# Substitutions in an antibody Fv against an Oxalobacter regulator

The target was a helix-turn-helix transcriptional regulator from Oxalobacter. Its site comprised helical surfaces rich in acidic residues and a loop bearing a histidine.

Target sequence: MLYFAHYSNINLIIMSKLKECRKKHGLSLQLVSDELNISVSHLSRIERGRQVPSPDLAERLSDFFHGEVSEMEILYPQRFSQ

Starting Fv: VH: EVQLQESGPSLVKPSQTLSLTCSVTGDSIRPYSWSWIRKFPGNKLEYMGYIIFLGITGYHPSLKSRISITRDTSKNQYYLQLNSVTTEDTATYYCARGGFRYWGQGTSVTVSS VL: DIVLTQSPATLSVTPGDSVSLSCRASQSVSDFLHWYQQKSHESPRLLIKYISFRLSGIPSRFSGSGSGTDFTLSINSVETEDFGMYFCQQTLFEPWTFGGGTKLEIK

Structure prediction before any mutation:
């Protein structure tokens, strides 16, 4: 079964570059959310492409990972998931 | 607002260690990456290196043998040490946050006997 | 290391002129090309990220364009406050590198 069977990648992002980067470093949603002073559910929605962060938050997230995930990959996750 | 300020000596003798401090106000240094950049006479900019959350550092290959970047989150400061300086290390030194939106004012360092 | 070559080294213009500053990369840097202004006795000021995304507070007379290896910073109707150094920077490959700069000066 393809993991896109129910949704296309333009409608739902299962694993954004931001989520990949966070999991690669073994960091929980709670840890990153606490460090950046946002809610866990807010970060989860951003990672899944359900909410577009402000440009300021995208910058802070990218800076947290020293640009390993770029602001562009955070703001436009569907562009980079294909 | 985030503000960065470099401090340290303006004159260092060849073979000594250059030590600079970046003091940060307006946000914690802990969750971000922090960089050192220098501008040589003649307006050439060089990215020297960084320190990130978790304390991991990355350095320009030409400096790797003599550079050290460290931090003290309790003082909200991070530091540059550059060993065995020569006159070629004469530059203005800047601290900056990883996205390069926030820079210090720069501190001029002359290496001279 | 990725070399960024900026040209011309110096542009002498009169306020009101429109100018273009070139930055060429030794290999593709994709979208990871950024532009800075540095006036005398000031720190660098980030103007544009990712080729064309102007930061908040940067006047609309500044714009960026290009792709891959060939990039341009355009300033429409230069104002007296615009004189100074302009640098491009790439952040795709470590070590991150800057161009040699273009000096924009009054004619």
């Amino acid at each position: 079964m393809l993991y896109f069977a129910h949704y296309s990648n333009i409608n739902l992002i299962i694993m954004s570059k931001l989520k990949e980067c966070r999991k690669k470093h073994g960091l929980s949603l709670q840890l990153v959310s606490d460090e950046l002073n946002i809610s866990v559910s807010h970060l989860s929605r951003i990672e899944r492409g359900r909410q577009v962060p402000s440009p300021d938050l995208a910058e802070r997230l990218s800076d947290f990972f020293h640009g390993e995930v770029s602001e562009m990959e955070i703001l436009y996750p569907q562009r980079f998931s294909q | 607002e985030v503000q960065l300020q470099e401090s340290g000596p303006s004159l260092v003798k060849p073979s000594q260690t250059l030590s600079l401090t970046c003091s940060v106000t307006g946000d914690s240094i802990r969750p971000y990456s922090w960089s050192w950049i220098r501008k040589f006479p003649g307006n050439k900019l060089e990215y020297m290196g960084y320190i990130i959350f978790l304390g991991i550092t990355g350095y320009h290959p030409s400096l790797k043998s003599r550079i050290s970047i460290t931090r003290d989150t309790s003082k909200n400061q991070y530091y540059l040490q550059l060993n065995s300086v020569t006159t070629e290390d004469t530059a203005t030194y800047y601290c900056a946050r990883g996205g390069f939106r926030y820079w210090g004012q720069g501190t001029s360092v002359t290496v001279s006997s | 290391d990725i070399v960024l070559t900026q040209s011309p080294a110096t542009l002498s213009v009169t306020p009101g002129d429109s100018v273009s500053l070139s930055c060429r990369a030794s290999q593709s840097v994709s979208d990871f090309l950024h532009w800075y202004q540095q006036k005398s006795h000031e720190s660098p000021r980030l103007l544009i990220k990712y080729i064309s995304f102007r930061l908040s507070g940067i006047p609309s007379r500044f714009s960026g364009s290009g792709s891959g290896t060939d990039f341009t910073l355009s300033i429409n109707s230069v104002e007296t406050e615009d004189f100074g150094m302009y640098f491009c920077q790439q952040t795709l490959f470590e070590p991150w590198t800057f161009g040699g700069g273009t000096k924009l000066e009054i004619k």

Binder residues are marked HC (heavy chain) or LC (light chain) and numbered sequentially along each chain. Structures and outcomes were computed rather than measured, with each effect drawn from a comparison of modelled interfaces. Each trial was made on, and compared with, the working design, the best so far.

## 1. HC Gly99 to Thr and LC Leu55 to Met

Changing HC Gly99 to Thr and LC Leu55 to Met was expected to enhance affinity, and both were kept. In CDR-H3, threonine preserved glycine's backbone hydrogen bond to target Asp63 and added side-chain hydrogen bonding and packing there. LC position 55 made no steady contact either way, and LC Asp31 lost its salt bridge to target Arg79. Neither substitution was tested alone.

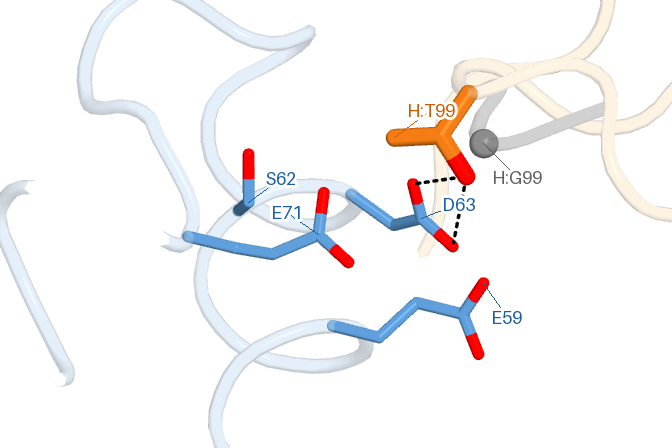
HC Gly99 to Thr, with the old residue gray, the new one orange, and target Glu59, Ser62, Asp63 and Glu71 blue. Only one of the repeated predictions is pictured each time, with dashes for its possible hydrogen bonds; only those that persist from model to model count as bonds in the text.

## 2. HC Ser33 to Tyr and LC Phe53 to Leu

With HC Ser33 to Tyr and LC Phe53 to Leu, predicted affinity was far lower, and the pair was discarded. The serine had hydrogen-bonded to target Asp63 and His66, while the phenylalanine lay against target Met72. The variant could not be placed reliably, so crowding by the bulky tyrosine remained a conjecture.

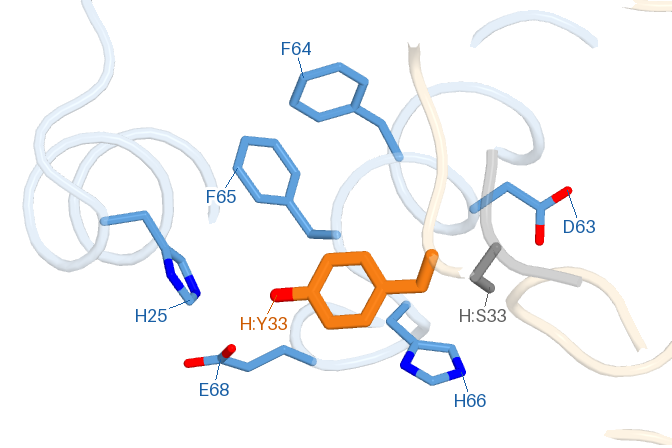
HC Ser33 to Tyr near target Asp63, Phe64, Phe65 and His66.

## 3. HC Phe53 to Tyr and LC Tyr50 to Glu

The variant combining HC Phe53 to Tyr and LC Tyr50 to Glu was predicted to bind far more weakly and was dropped. HC Phe53 had rested against target Leu31, Glu35 and Phe64. LC Tyr50 had covered target Ser70 through Met72 and hydrogen-bonded to Glu71. No dependable binding geometry emerged, although losing that ring and bringing a carboxylate near target Glu71 plausibly contributed.

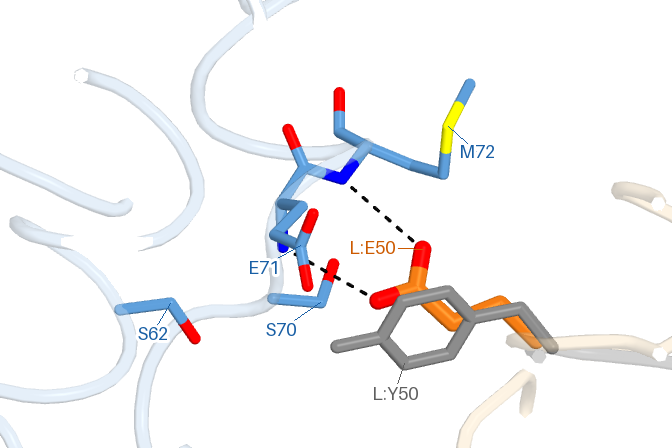
LC Tyr50 to Glu beside target Ser62, Ser70, Glu71 and Met72.

## 4. HC Ile52 to Lys

HC Ile52 to Lys was expected to enhance affinity greatly and entered the working design. This CDR-H2 isoleucine had packed against target His66, whereas lysine only grazed His25 and His66. The contacts did not explain the gain, though a positive charge may have suited the acidic site.

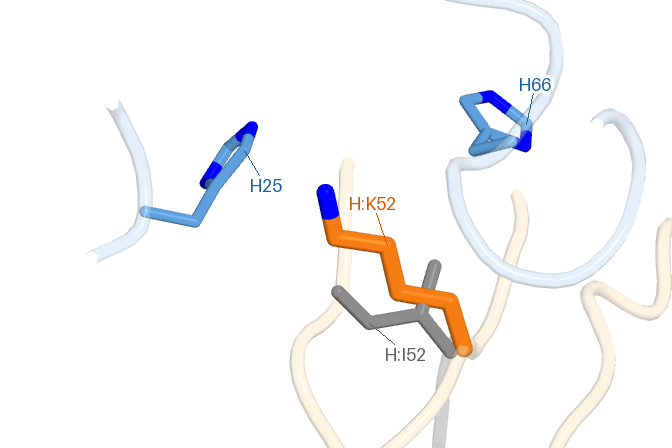
HC Ile52 to Lys with target His25 and His66.

## 5. LC Phe53 to Leu

LC Phe53 to Leu left predicted affinity essentially unchanged and was not adopted. Both side chains only brushed target Met72, and LC Tyr50 gained a hydrogen bond to the target Glu71 backbone. This tolerance pointed to HC Ser33 to Tyr as the likelier problem in trial 2, although the working design had since changed.

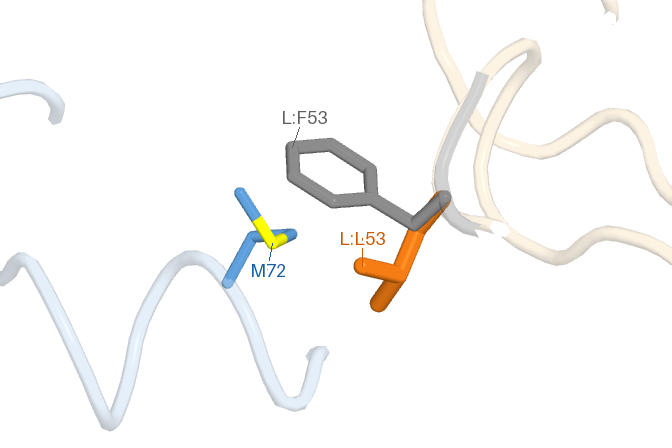
LC Phe53 to Leu next to target Met72.

## 6. HC Tyr50 to Phe and LC Tyr50 to Val

Together, HC Tyr50 to Phe and LC Tyr50 to Val were expected to reduce affinity, and neither was kept. The HC ring still lay against target His66. The LC valine retained packing with target Met72 but lost it with Ser70 and Glu71, along with the Glu71 hydrogen bond. This suggested that valine lacked the necessary reach and polar tip, though its effect was not isolated.

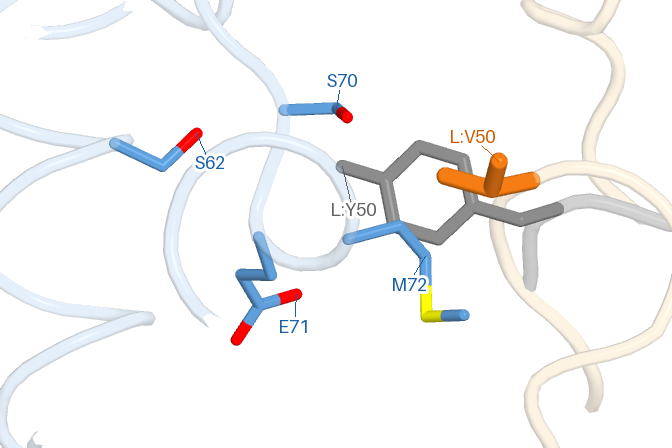
LC Tyr50 to Val with target Ser62, Ser70, Glu71 and Met72.

## 7. HC Arg30 to Met and HC Gly98 to Asn

Predicted affinity was much lower after HC Arg30 to Met and HC Gly98 to Asn, so both were rejected. Neutral methionine gave up the salt bridge to target Glu35. Glycine had skimmed target Asp63, whereas asparagine leaned on His66. HC Thr99 also lost its backbone hydrogen bond to target Asp63. Lost charge pairing, a disturbed CDR-H3, or both could have been responsible.

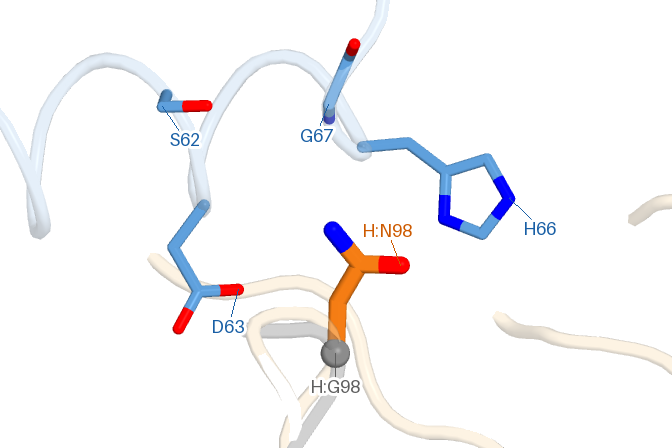
HC Gly98 to Asn near target Ser62, Asp63, His66 and Gly67.

## 8. HC Lys52 to Asn and HC Arg97 to Gln

With HC Lys52 to Asn and HC Arg97 to Gln, the Fv was predicted to bind much more weakly, and the working design stood. Neither amide engaged the target steadily. The arginine's salt bridge to target Asp63 disappeared, as did the hold of HC Tyr32 on target Leu36 and Arg60. Removing positive charge from this interface probably outweighed the polar contacts gained elsewhere.

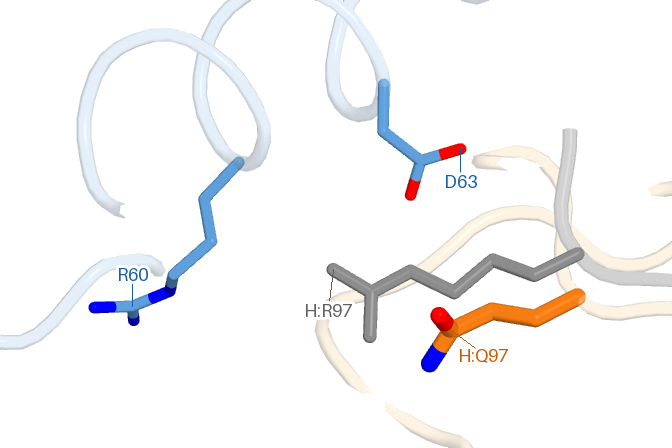
HC Arg97 to Gln with target Arg60 and Asp63.

## 9. LC Asp31 to Phe and LC Phe32 to Lys

Predicted affinity was higher with LC Asp31 to Phe and LC Phe32 to Lys, and both were carried forward. In CDR-L1, aspartate had scarcely reached target Phe80, whereas the new ring packed against target Ser70, Met72, Glu73 and Phe80. Lysine exchanged packing on target Ser70 for glancing contacts that included Glu68 and Glu73. Broader nonpolar coverage and better charge matching may both have helped.

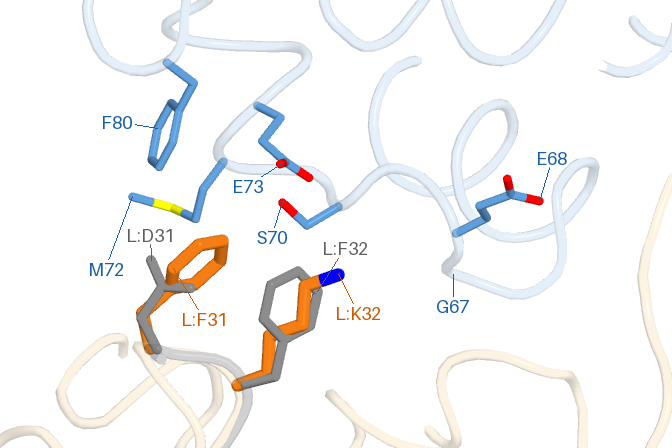
LC Asp31 to Phe and LC Phe32 to Lys with target Glu68, Ser70, Met72, Glu73 and Phe80.

## 10. HC Tyr50 to Ile

HC Tyr50 to Ile was expected to reduce affinity sharply and was discarded. Tyrosine had packed against target His66, which isoleucine hardly reached. HC Ser33 and HC Tyr47 also lost their hydrogen bonds to that histidine, suggesting that a flat aromatic ring held it in position for its polar partners.

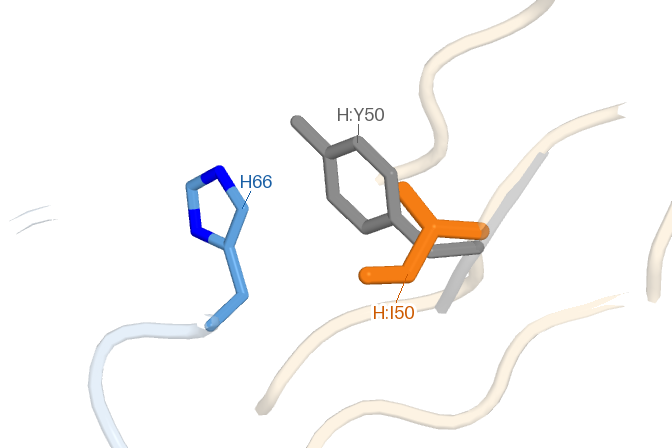
HC Tyr50 to Ile beside target His66.

## 11. HC Thr99 to Phe

After HC Thr99 to Phe, predicted affinity was about the same, and threonine stayed. Threonine had hydrogen-bonded to target Glu59 and Asp63 and packed against Ser62 and Asp63, while phenylalanine made no lasting contact. The contacts did not explain why these losses were tolerated.

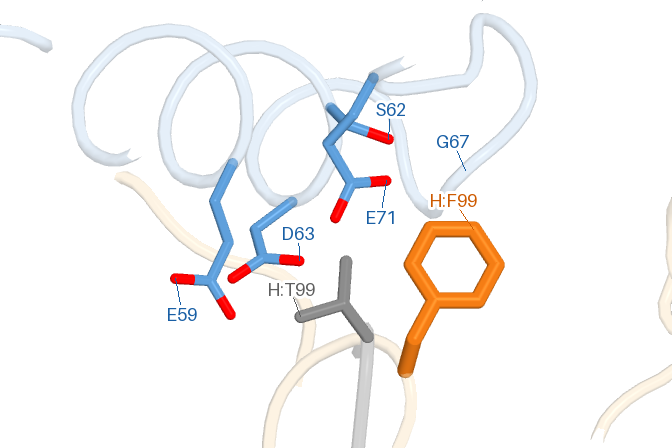
HC Thr99 to Phe with target Glu59, Ser62, Asp63, Gly67 and Glu71.

## 12. HC Pro31 to Leu and HC Ser35 to Leu

The variant with HC Pro31 to Leu and HC Ser35 to Leu was predicted to bind more weakly and was set aside. These positions kept, respectively, their packing on target Glu35 and light contact with His66. HC Lys52 gained a salt bridge to target Glu68, but HC Ser33 lost a hydrogen bond to the target Asp63 backbone. The larger side chains may have shifted CDR-H1.

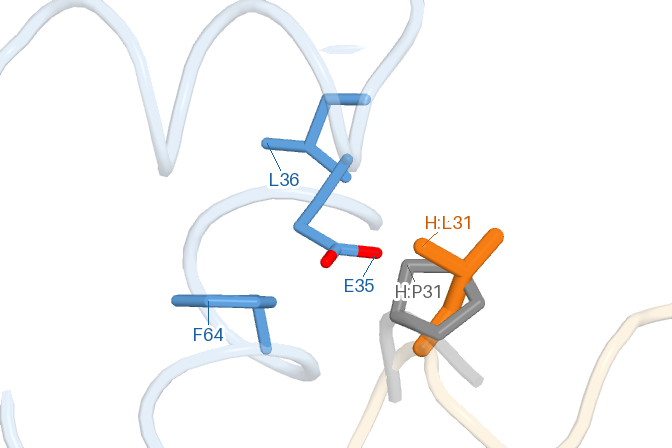
HC Pro31 to Leu near target Glu35, Leu36 and Phe64.

## 13. HC Phe100 to Leu

With HC Phe100 to Leu, the Fv was predicted to bind more tightly and became the working design. Neither residue contacted the target steadily. However, target Glu59 gained a salt bridge from HC Arg97, plus hydrogen bonding and packing from HC Tyr102, while some packing on target Ser62 and Asp63 was lost. Leucine probably acted indirectly, letting CDR-H3 settle toward target Glu59.

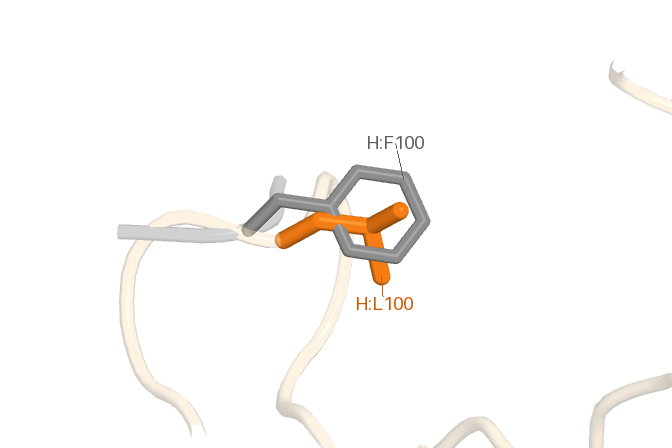
HC Phe100 to Leu, with no target residue near enough to be drawn.

## 14. HC Arg101 to Lys

HC Arg101 to Lys was expected to leave affinity similar, and arginine was retained. Both formed a salt bridge with target Glu59, suggesting that either positive side chain sufficed.

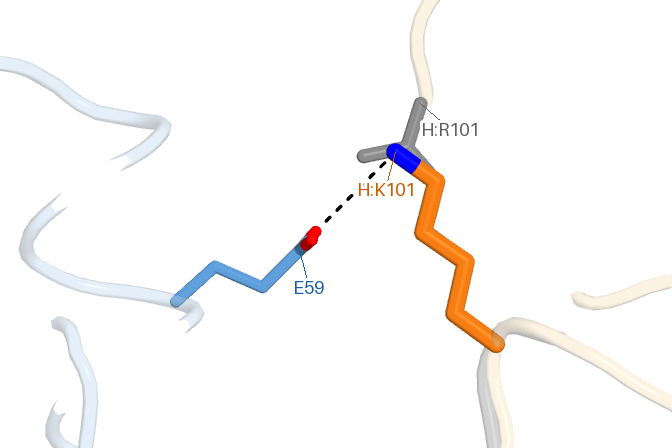
HC Arg101 to Lys with target Glu59.

## 15. HC Arg97 to His and LC Tyr50 to Asn

Predicted affinity was far lower with HC Arg97 to His and LC Tyr50 to Asn, and both were dropped. Histidine hydrogen-bonded to and packed against target Asp63 but lacked arginine's salt bridges to Glu59 and Asp63. Asparagine merely brushed target Ser70, forfeiting tyrosine's packing and its hydrogen bonds to target Glu71. Either loss could have contributed.

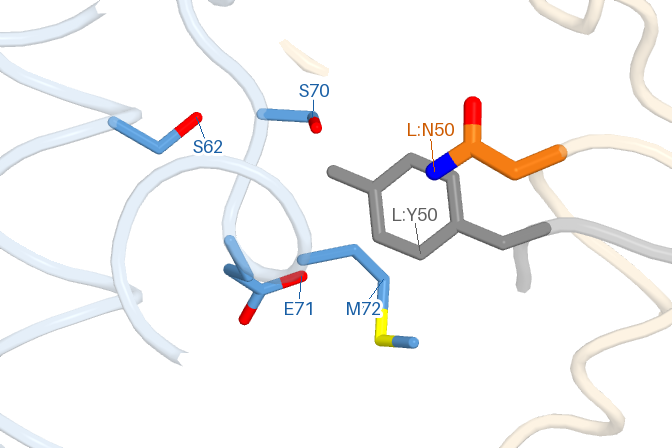
LC Tyr50 to Asn near target Ser62, Ser70, Glu71 and Met72.

## The final design and what the predictions favored

The best design came from trial 13 and was predicted to bind far more tightly than the starting Fv. It carried HC Ile52 to Lys, Gly99 to Thr and Phe100 to Leu, with LC Asp31 to Phe, Phe32 to Lys and Leu55 to Met.

Final Fv: VH: EVQLQESGPSLVKPSQTLSLTCSVTGDSIRPYSWSWIRKFPGNKLEYMGYIKFLGITGYHPSLKSRISITRDTSKNQYYLQLNSVTTEDTATYYCARGTLRYWGQGTSVTVSS VL: DIVLTQSPATLSVTPGDSVSLSCRASQSVSFKLHWYQQKSHESPRLLIKYISFRMSGIPSRFSGSGSGTDFTLSINSVETEDFGMYFCQQTLFEPWTFGGGTKLEIK

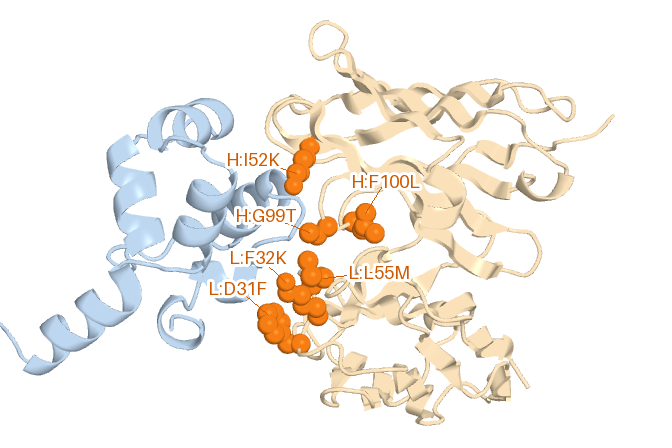
The final complex, with the target pale blue, the binder pale orange, and side chains that differ from the start as orange spheres.

The predictions favored positive side chains opposite the target's acids: HC Arg30 at Glu35, HC Arg97 at Glu59 and Asp63, arginine or lysine at HC position 101 facing Glu59, and LC Lys49 at Glu71. HC Lys52 and HC Leu100 were favored despite little or no direct contact.

Aromatic rings supplied much of the packing. HC Tyr50 and LC Trp96 lay against target His66, supported by hydrogen bonds from HC Ser33 and HC Tyr47. LC Tyr50 and LC Phe31 covered the patch around target Ser70 and Met72, while HC Phe53 met target His25, Leu27, Phe64 and Phe65. HC position 99 tolerated phenylalanine, and LC position 53 tolerated leucine.

The clearest change to avoid was losing the ring at HC Tyr50. On the evidence of paired substitutions, the predictions also disfavored replacing LC Tyr50, removing the HC positive charges, and adding bulk at HC positions 31, 33, 35 or 98.